The target was a bacterial DUF503 domain-containing protein: MLIGILTVELFIPDSRSLKDKRAVVKGLKERLRHRFNVSVVETNYHELWQRTEIKFLMGGMSKKLLDSTFDSIVSFIANANNGSILGDYFIEVI

The starting antibody Fv, numbered sequentially along its heavy (H:) and light (L:) chains, was: VH: QVKLVESGGGVVQPGRSLRLSCEASGFTFSFHEDHWVRQAPGKGLEWVAVIDLGGNNKYYADSVKGRFTISRDNSKNTVFMQMDSLRAEDTAVYYCHRFQRTRDSLYSYWGQGTLVTVSS VL: DIQMTQSPSTLSASVGDRVTITCRASQSIYDYLAWYQQKAGKAPKLLIYKASNLQSGVPSRFSGSGSETDFTLTISSLQPDDVATYYCQQDLLFPRTFGQGTKVEIK

Computed backbone of the complex, before any changes:
């Protein structure tokens, strides 16, 4: 069995508070959990208004399927109309 | 093979408008964001604006906010900047700058720039 | 806004010399710093991202170091092709901000 970890960094440039950021991040996490069978956790930059880091975890038997799912997640995030801008992202398969 | 080409620069009087274009060619699909960066003659680089892949998320430097509008038409692989109420301090070479992100790397692409001169 | 201060403004050195350019941020930017090279009459070119990651196709004589507020670009052995102006840029927050530039010349 393989474990996939996707790390995504995001900017929220118009955020004026942690509350503004939290609303954007919560909405994105909810939409992603509904669409994909993944665990979703905000993992860094909790103190910054304009940035966040989110990790996605899933298990699978195929690296190809893990990669395909994570590419779909990144595409979903990159096209979200929610005030976030995609930053760097990384994929690990263990 | 990949290329960004700016156009639309010129000489105009203060208070007038110009529209810049940045046409992208040779790119395969990528997750990218596009920026305008300007450089006044003999001066350093100044970031101006950003637009995301989808065209919905935009942000501006304070010096241009309310006067400049960034937009994109992905069917034409083109980013635009509408520049209204131009001022002498807007005189600069305007560069189109693309950050292309992959799972392993960050790539930076620049056009050659288009000169905007605002003078009476 | 995060202010970026470069030093020196101008640097003159001989071929083969070790060259060091510094950049200071007005607040912690973690490692969210890029270095750009701009040759006369040309667009900038990315050399280093995330403080220390060398961009593909950039000669190994270039290196970056530092974190938080203090960063360094090093050219281990200056070559004629390295005559240019160098800029640091923070990409932690918007608006993005550049240092004022360091012009590197050959004696």

All structures and effects described here are unverified predictions from a structural model, not measurements.

## Candidate 1: L:R96P

The binder bearing L:R96P was predicted to hold the target about as well as the running best, the starting design. L:Arg96, in CDR-L3, had only grazed target Phe11, and proline made no lasting contact, so there was probably little to lose. The mutation was not kept.

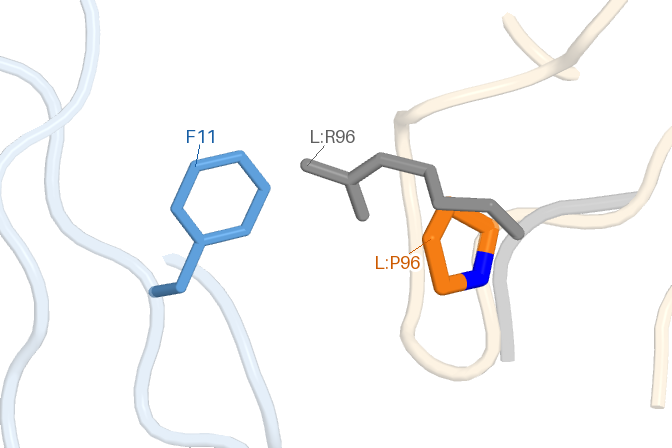
L:R96P near target Phe11, with the old side chain gray, the new one orange and target residues blue. The close-ups each come from a single predicted structure, whose polar contacts are dashed; the text counts only contacts that most of the models share.

## Candidate 2: L:D91E

L:D91E did essentially nothing to predicted binding and was dropped. This CDR-L3 position hydrogen-bonded to target Arg51 through its own backbone, which the longer glutamate could do equally well.

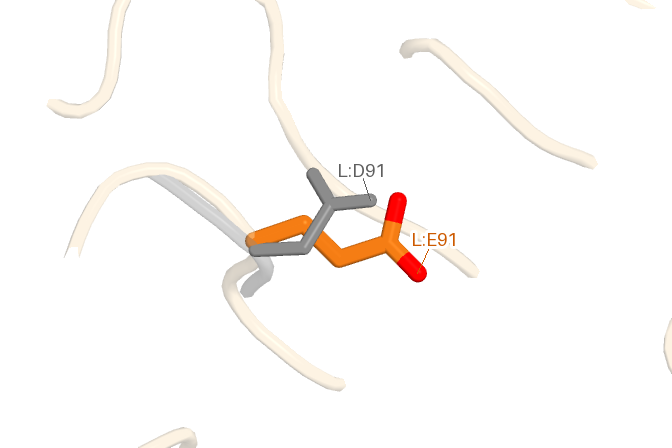
L:D91E, with no target residue close enough to be drawn.

## Candidate 3: L:F94L

With L:F94L, recognition of the target was expected to deteriorate, so phenylalanine stayed. Leucine still lay against target Phe11 and Pro13, but this CDR-L3 position lost its backbone hydrogen bond to target Gln50, and H:Asn57 lost one to the target's Ala80 backbone. New contacts, including a salt bridge from L:Lys50 to target Glu9, apparently did not compensate.

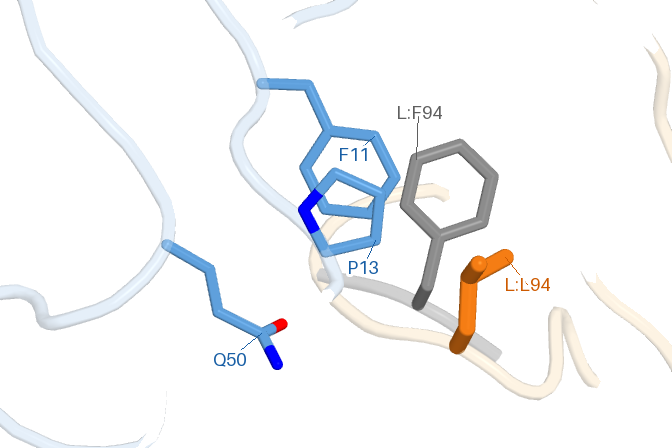
L:F94L with target Phe11, Pro13 and Gln50.

## Candidate 4: H:D52N

For H:D52N, predicted affinity rose, making it the running best. In CDR-H2, aspartate had rested against target Ile85, whereas asparagine hydrogen-bonded to the backbone of target Ala78 and Ala80. An amide can donate hydrogen bonds to carbonyls and a charged carboxylate cannot, which probably explains the gain. H:Glu33 and H:Leu53 also gained contact with target Ile85 and Asn79, respectively.

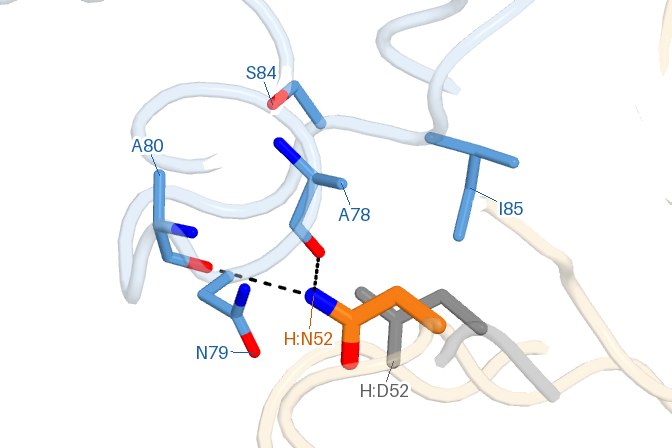
H:D52N with target Ala78, Asn79, Ala80, Ser84 and Ile85.

## Candidate 5: H:R103D

H:R103D sharply lowered computed affinity and was rejected. H:Arg103, in CDR-H3, had formed salt bridges with target Asp67 and Asp71 and lain against Tyr89 and Ile91, although close to the like-charged Lys63. Aspartate managed only a hydrogen bond to the target's Ile91 backbone. Placing negative charge beside an acidic patch probably caused repulsion.

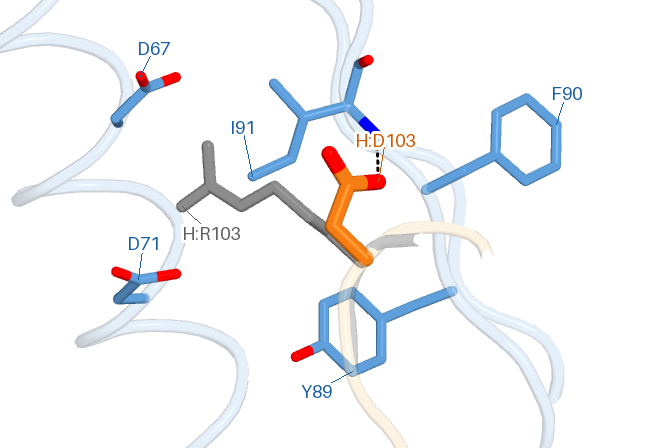
H:R103D with target Asp67, Asp71, Tyr89 and Ile91.

## Candidate 6: H:T102L

H:T102L matched the running best in the predictions and was set aside. Both threonine and leucine merely brushed target Tyr89 from CDR-H3, so the added hydrophobic bulk found little use. Nearby, H:Asp104 gained a backbone hydrogen bond with target Tyr89 while H:Arg101 lost its bond to target Gly87.

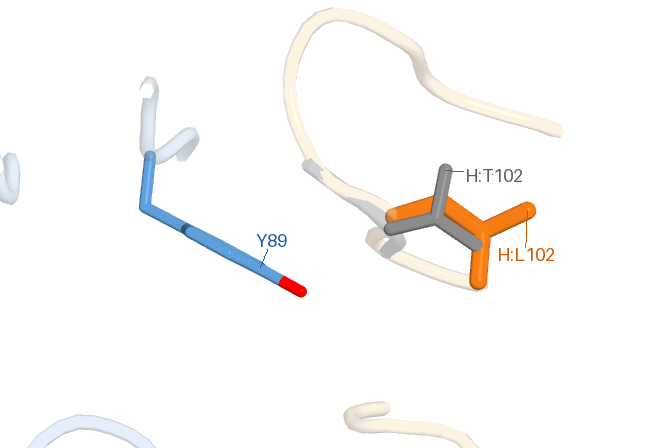
H:T102L beside target Tyr89.

## Candidate 7: H:L53M

The binder carrying H:L53M was predicted to bind about as well as the running best, and leucine stayed. Methionine kept this CDR-H2 position against target Ala78 but lost Asn79, suggesting that the latter contact mattered little.

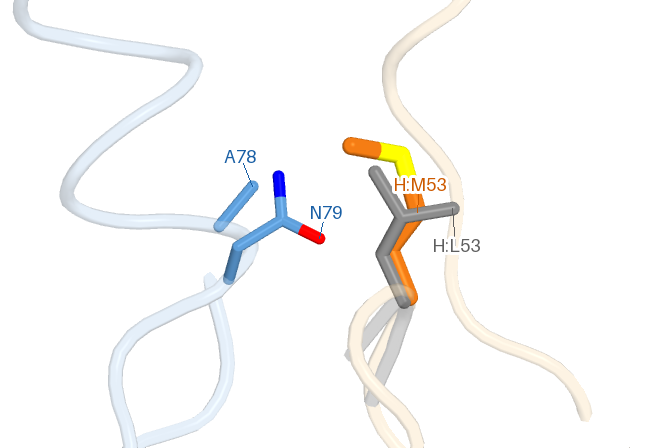
H:L53M with target Ala78 and Asn79.

## Candidate 8: H:R103S

H:R103S had essentially no effect on modelled binding and was not adopted. Serine gave up the salt bridges to target Asp67 and Asp71 but kept the backbone hydrogen bond to Tyr89 and the packing against Tyr89 and Ile91. The salt bridges thus seemed dispensable, perhaps because repulsion from target Lys63 had offset them.

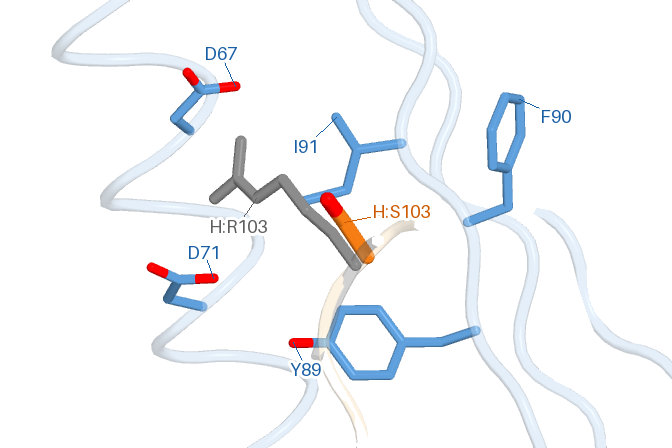
H:R103S with target Asp67, Asp71, Tyr89 and Ile91.

## Candidate 9: H:E33P

With H:E33P, recognition was expected to improve, and this candidate became the running best. Glutamate in CDR-H1 had touched target Ile85, while proline nestled against both Ile85 and Leu86. A rigid, nonpolar ring probably suited these greasy residues better than a charge did. H:His32 and H:Leu53 gained hydrogen bonds to the backbone of target Gly87 and Ala78, respectively, although H:Arg101 lost its bonds to target Leu86 and Gly87.

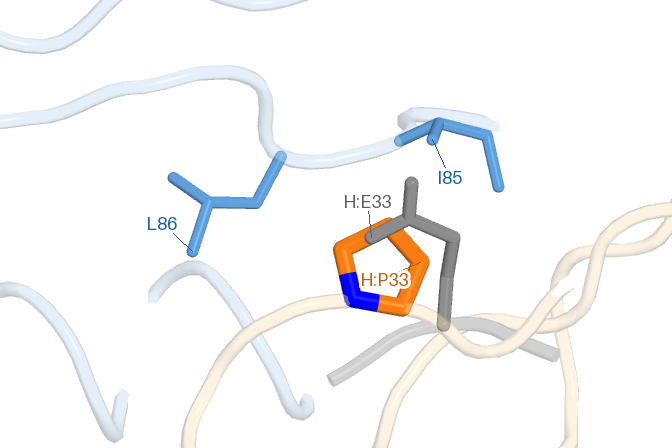
H:E33P with target Ile85 and Leu86.

## Candidate 10: H:V50M

For H:V50M, predicted affinity fell steeply, and the mutation was discarded. H:Val50, in CDR-H2, had sat against target Ile85, but methionine found no stable contact. H:Pro33 also lost target Leu86, and H:Leu53 lost its backbone bond with target Ala78. The longer side chain probably did not fit and unsettled its neighbours.

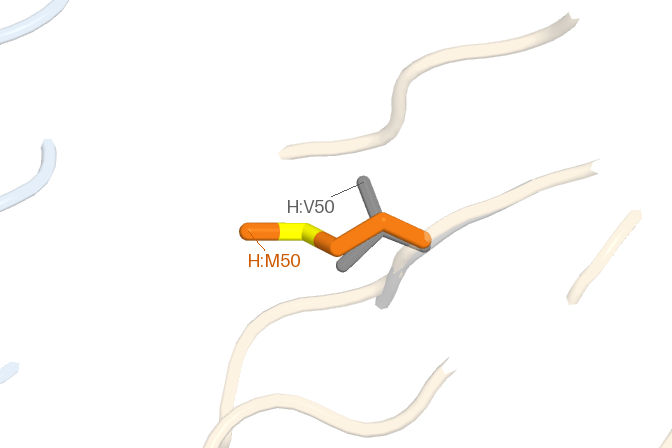
H:V50M, with the old binder laid onto the new pose and no target residue close enough to be drawn.

## Candidate 11: H:N52Y

H:N52Y fell far below the running best in predicted binding and was rejected. The hydrogen bonds to target Ala78 and Ala80 disappeared, and the binder took a different pose, with tyrosine against target Tyr89. The site that suited a small amide apparently could not accommodate an aromatic ring.

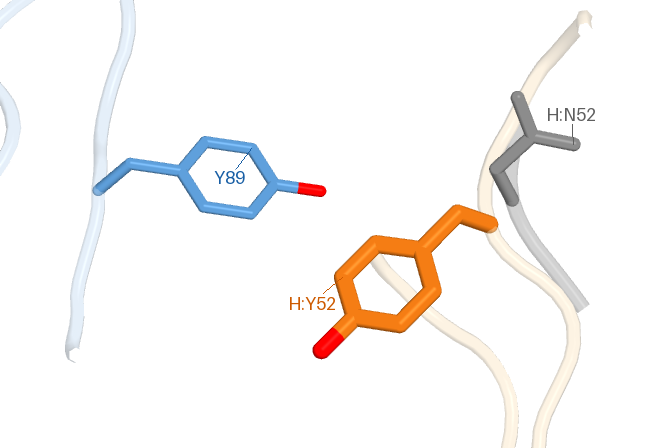
H:N52Y near target Tyr89, with the old binder laid onto the new pose.

## Candidate 12: H:F31H

H:F31H held level with the running best in computed binding and was not retained. In CDR-H1, histidine preserved phenylalanine's contacts with target Val74, Ser75 and Tyr89, as another flat ring might. It added a hydrogen bond to target Asp71, but H:His32 lost its bond to target Gly87, possibly cancelling any benefit.

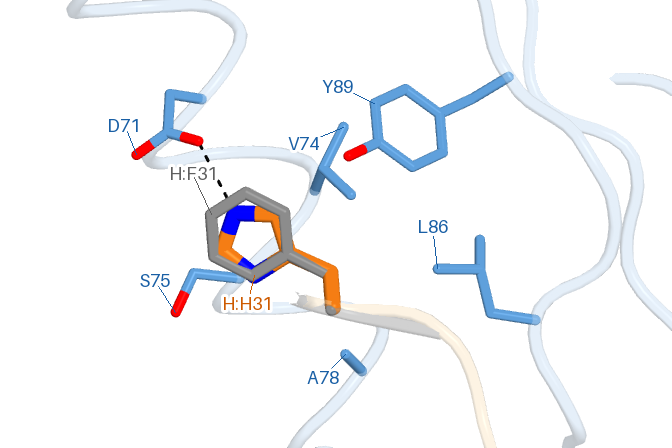
H:F31H with target Asp71, Val74, Ser75 and Tyr89.

## Candidate 13: L:F94L

The binder bearing L:F94L, now alongside H:E33P+H:D52N, was predicted to bind about as well as the running best, and phenylalanine again stayed. Leucine lost the backbone bond to target Gln50 as before, but kept contact with Phe11, Pro13 and Ile85. This time H:Asn57 retained its bond to target Ala80 and gained one to Asn82. The cost of this mutation evidently depended on the surrounding interface.

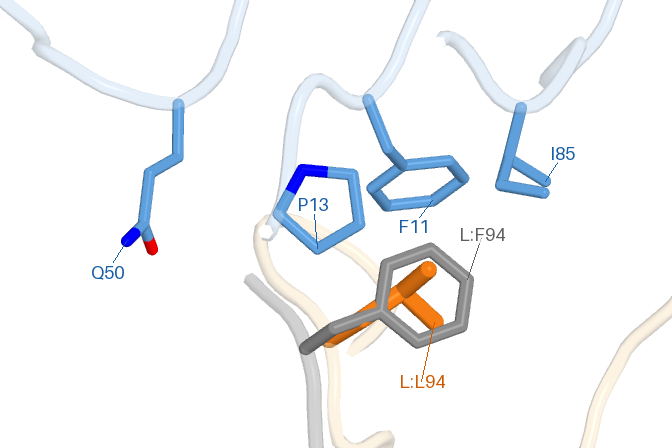
L:F94L with target Phe11, Pro13, Gln50 and Ile85.

## Candidate 14: H:F29N

H:F29N did essentially nothing to predicted binding and was dropped. H:Phe29, in CDR-H1, had made no persistent target contact, and asparagine only skimmed target Asp71 and Tyr89, probably too lightly to matter.

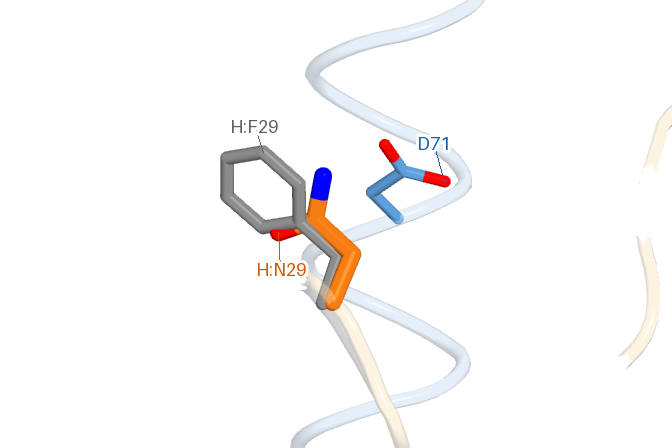
H:F29N near target Asp71.

## Candidate 15: H:R103G

With H:R103G, recognition was expected to continue about unchanged, and arginine stayed. By now H:Arg103 only paired with target Asp67 while lying near Lys63, and glycine made no lasting contact. Since serine had also been tolerated, aspartate's penalty more likely came from adding negative charge than from losing arginine.

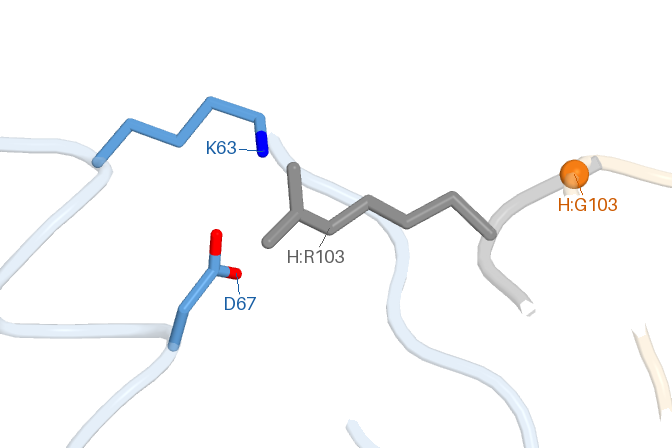
H:R103G with target Lys63 and Asp67.

## Candidate 16: H:H32Y

For H:H32Y, predicted affinity stayed level, and the mutation was not kept. Both rings leaned on target Tyr89 from CDR-H1. Tyrosine exchanged histidine's hydrogen bond to the target's Gly87 backbone for one to Asp88, apparently an even trade.

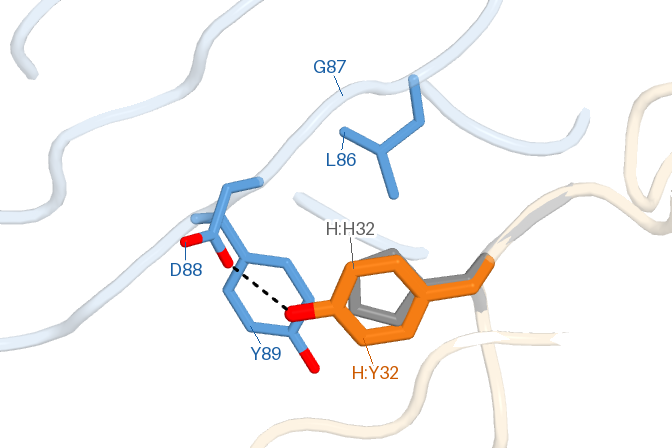
H:H32Y with target Gly87, Asp88 and Tyr89.

## The final design

The best design overall carried H:E33P+H:D52N and was predicted, with a confidently modelled interface, to bind far better than the start: VH: QVKLVESGGGVVQPGRSLRLSCEASGFTFSFHPDHWVRQAPGKGLEWVAVINLGGNNKYYADSVKGRFTISRDNSKNTVFMQMDSLRAEDTAVYYCHRFQRTRDSLYSYWGQGTLVTVSS VL: DIQMTQSPSTLSASVGDRVTITCRASQSIYDYLAWYQQKAGKAPKLLIYKASNLQSGVPSRFSGSGSETDFTLTISSLQPDDVATYYCQQDLLFPRTFGQGTKVEIK

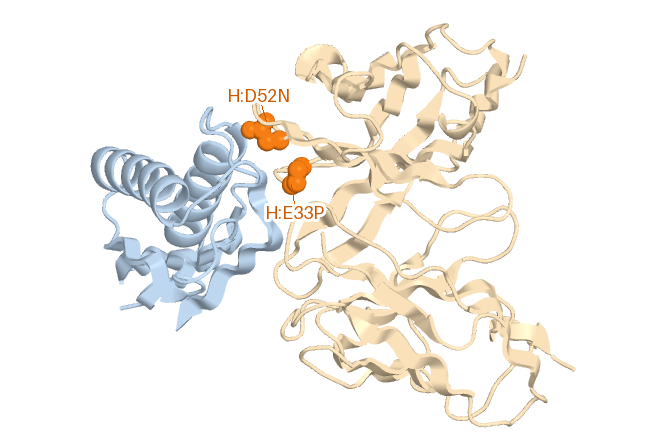
The final complex, with the target pale blue, the binder pale orange and the side chains that differ from the start as orange spheres.

## What the target wanted

The predictions favored a close fit along the target stretch from Ala78 to Tyr89. They called for a small hydrogen-bond donor, asparagine, at H:52 facing the Ala78 and Ala80 backbone, and compact nonpolar residues against Ile85: proline at H:33 and valine at H:50. H:Asn57 supplied further bonds to the target backbone, and H:Arg101 paired with target Asp88, though neither was mutated.

Either ring tried at H:31 and at H:32 served against target Tyr89. In the light chain, L:91 and L:92 held target Arg51 through their backbones, and phenylalanine was the safer choice at L:94 against target Phe11 and Pro13. Positions H:29, H:53, H:102 and L:96 tolerated the replacements tried, and H:103 accepted arginine, serine or glycine.

The predictions disfavored acidic side chains at H:33, H:52 and H:103, the last beside target Asp67 and Asp71, as well as extra bulk at H:50 or H:52.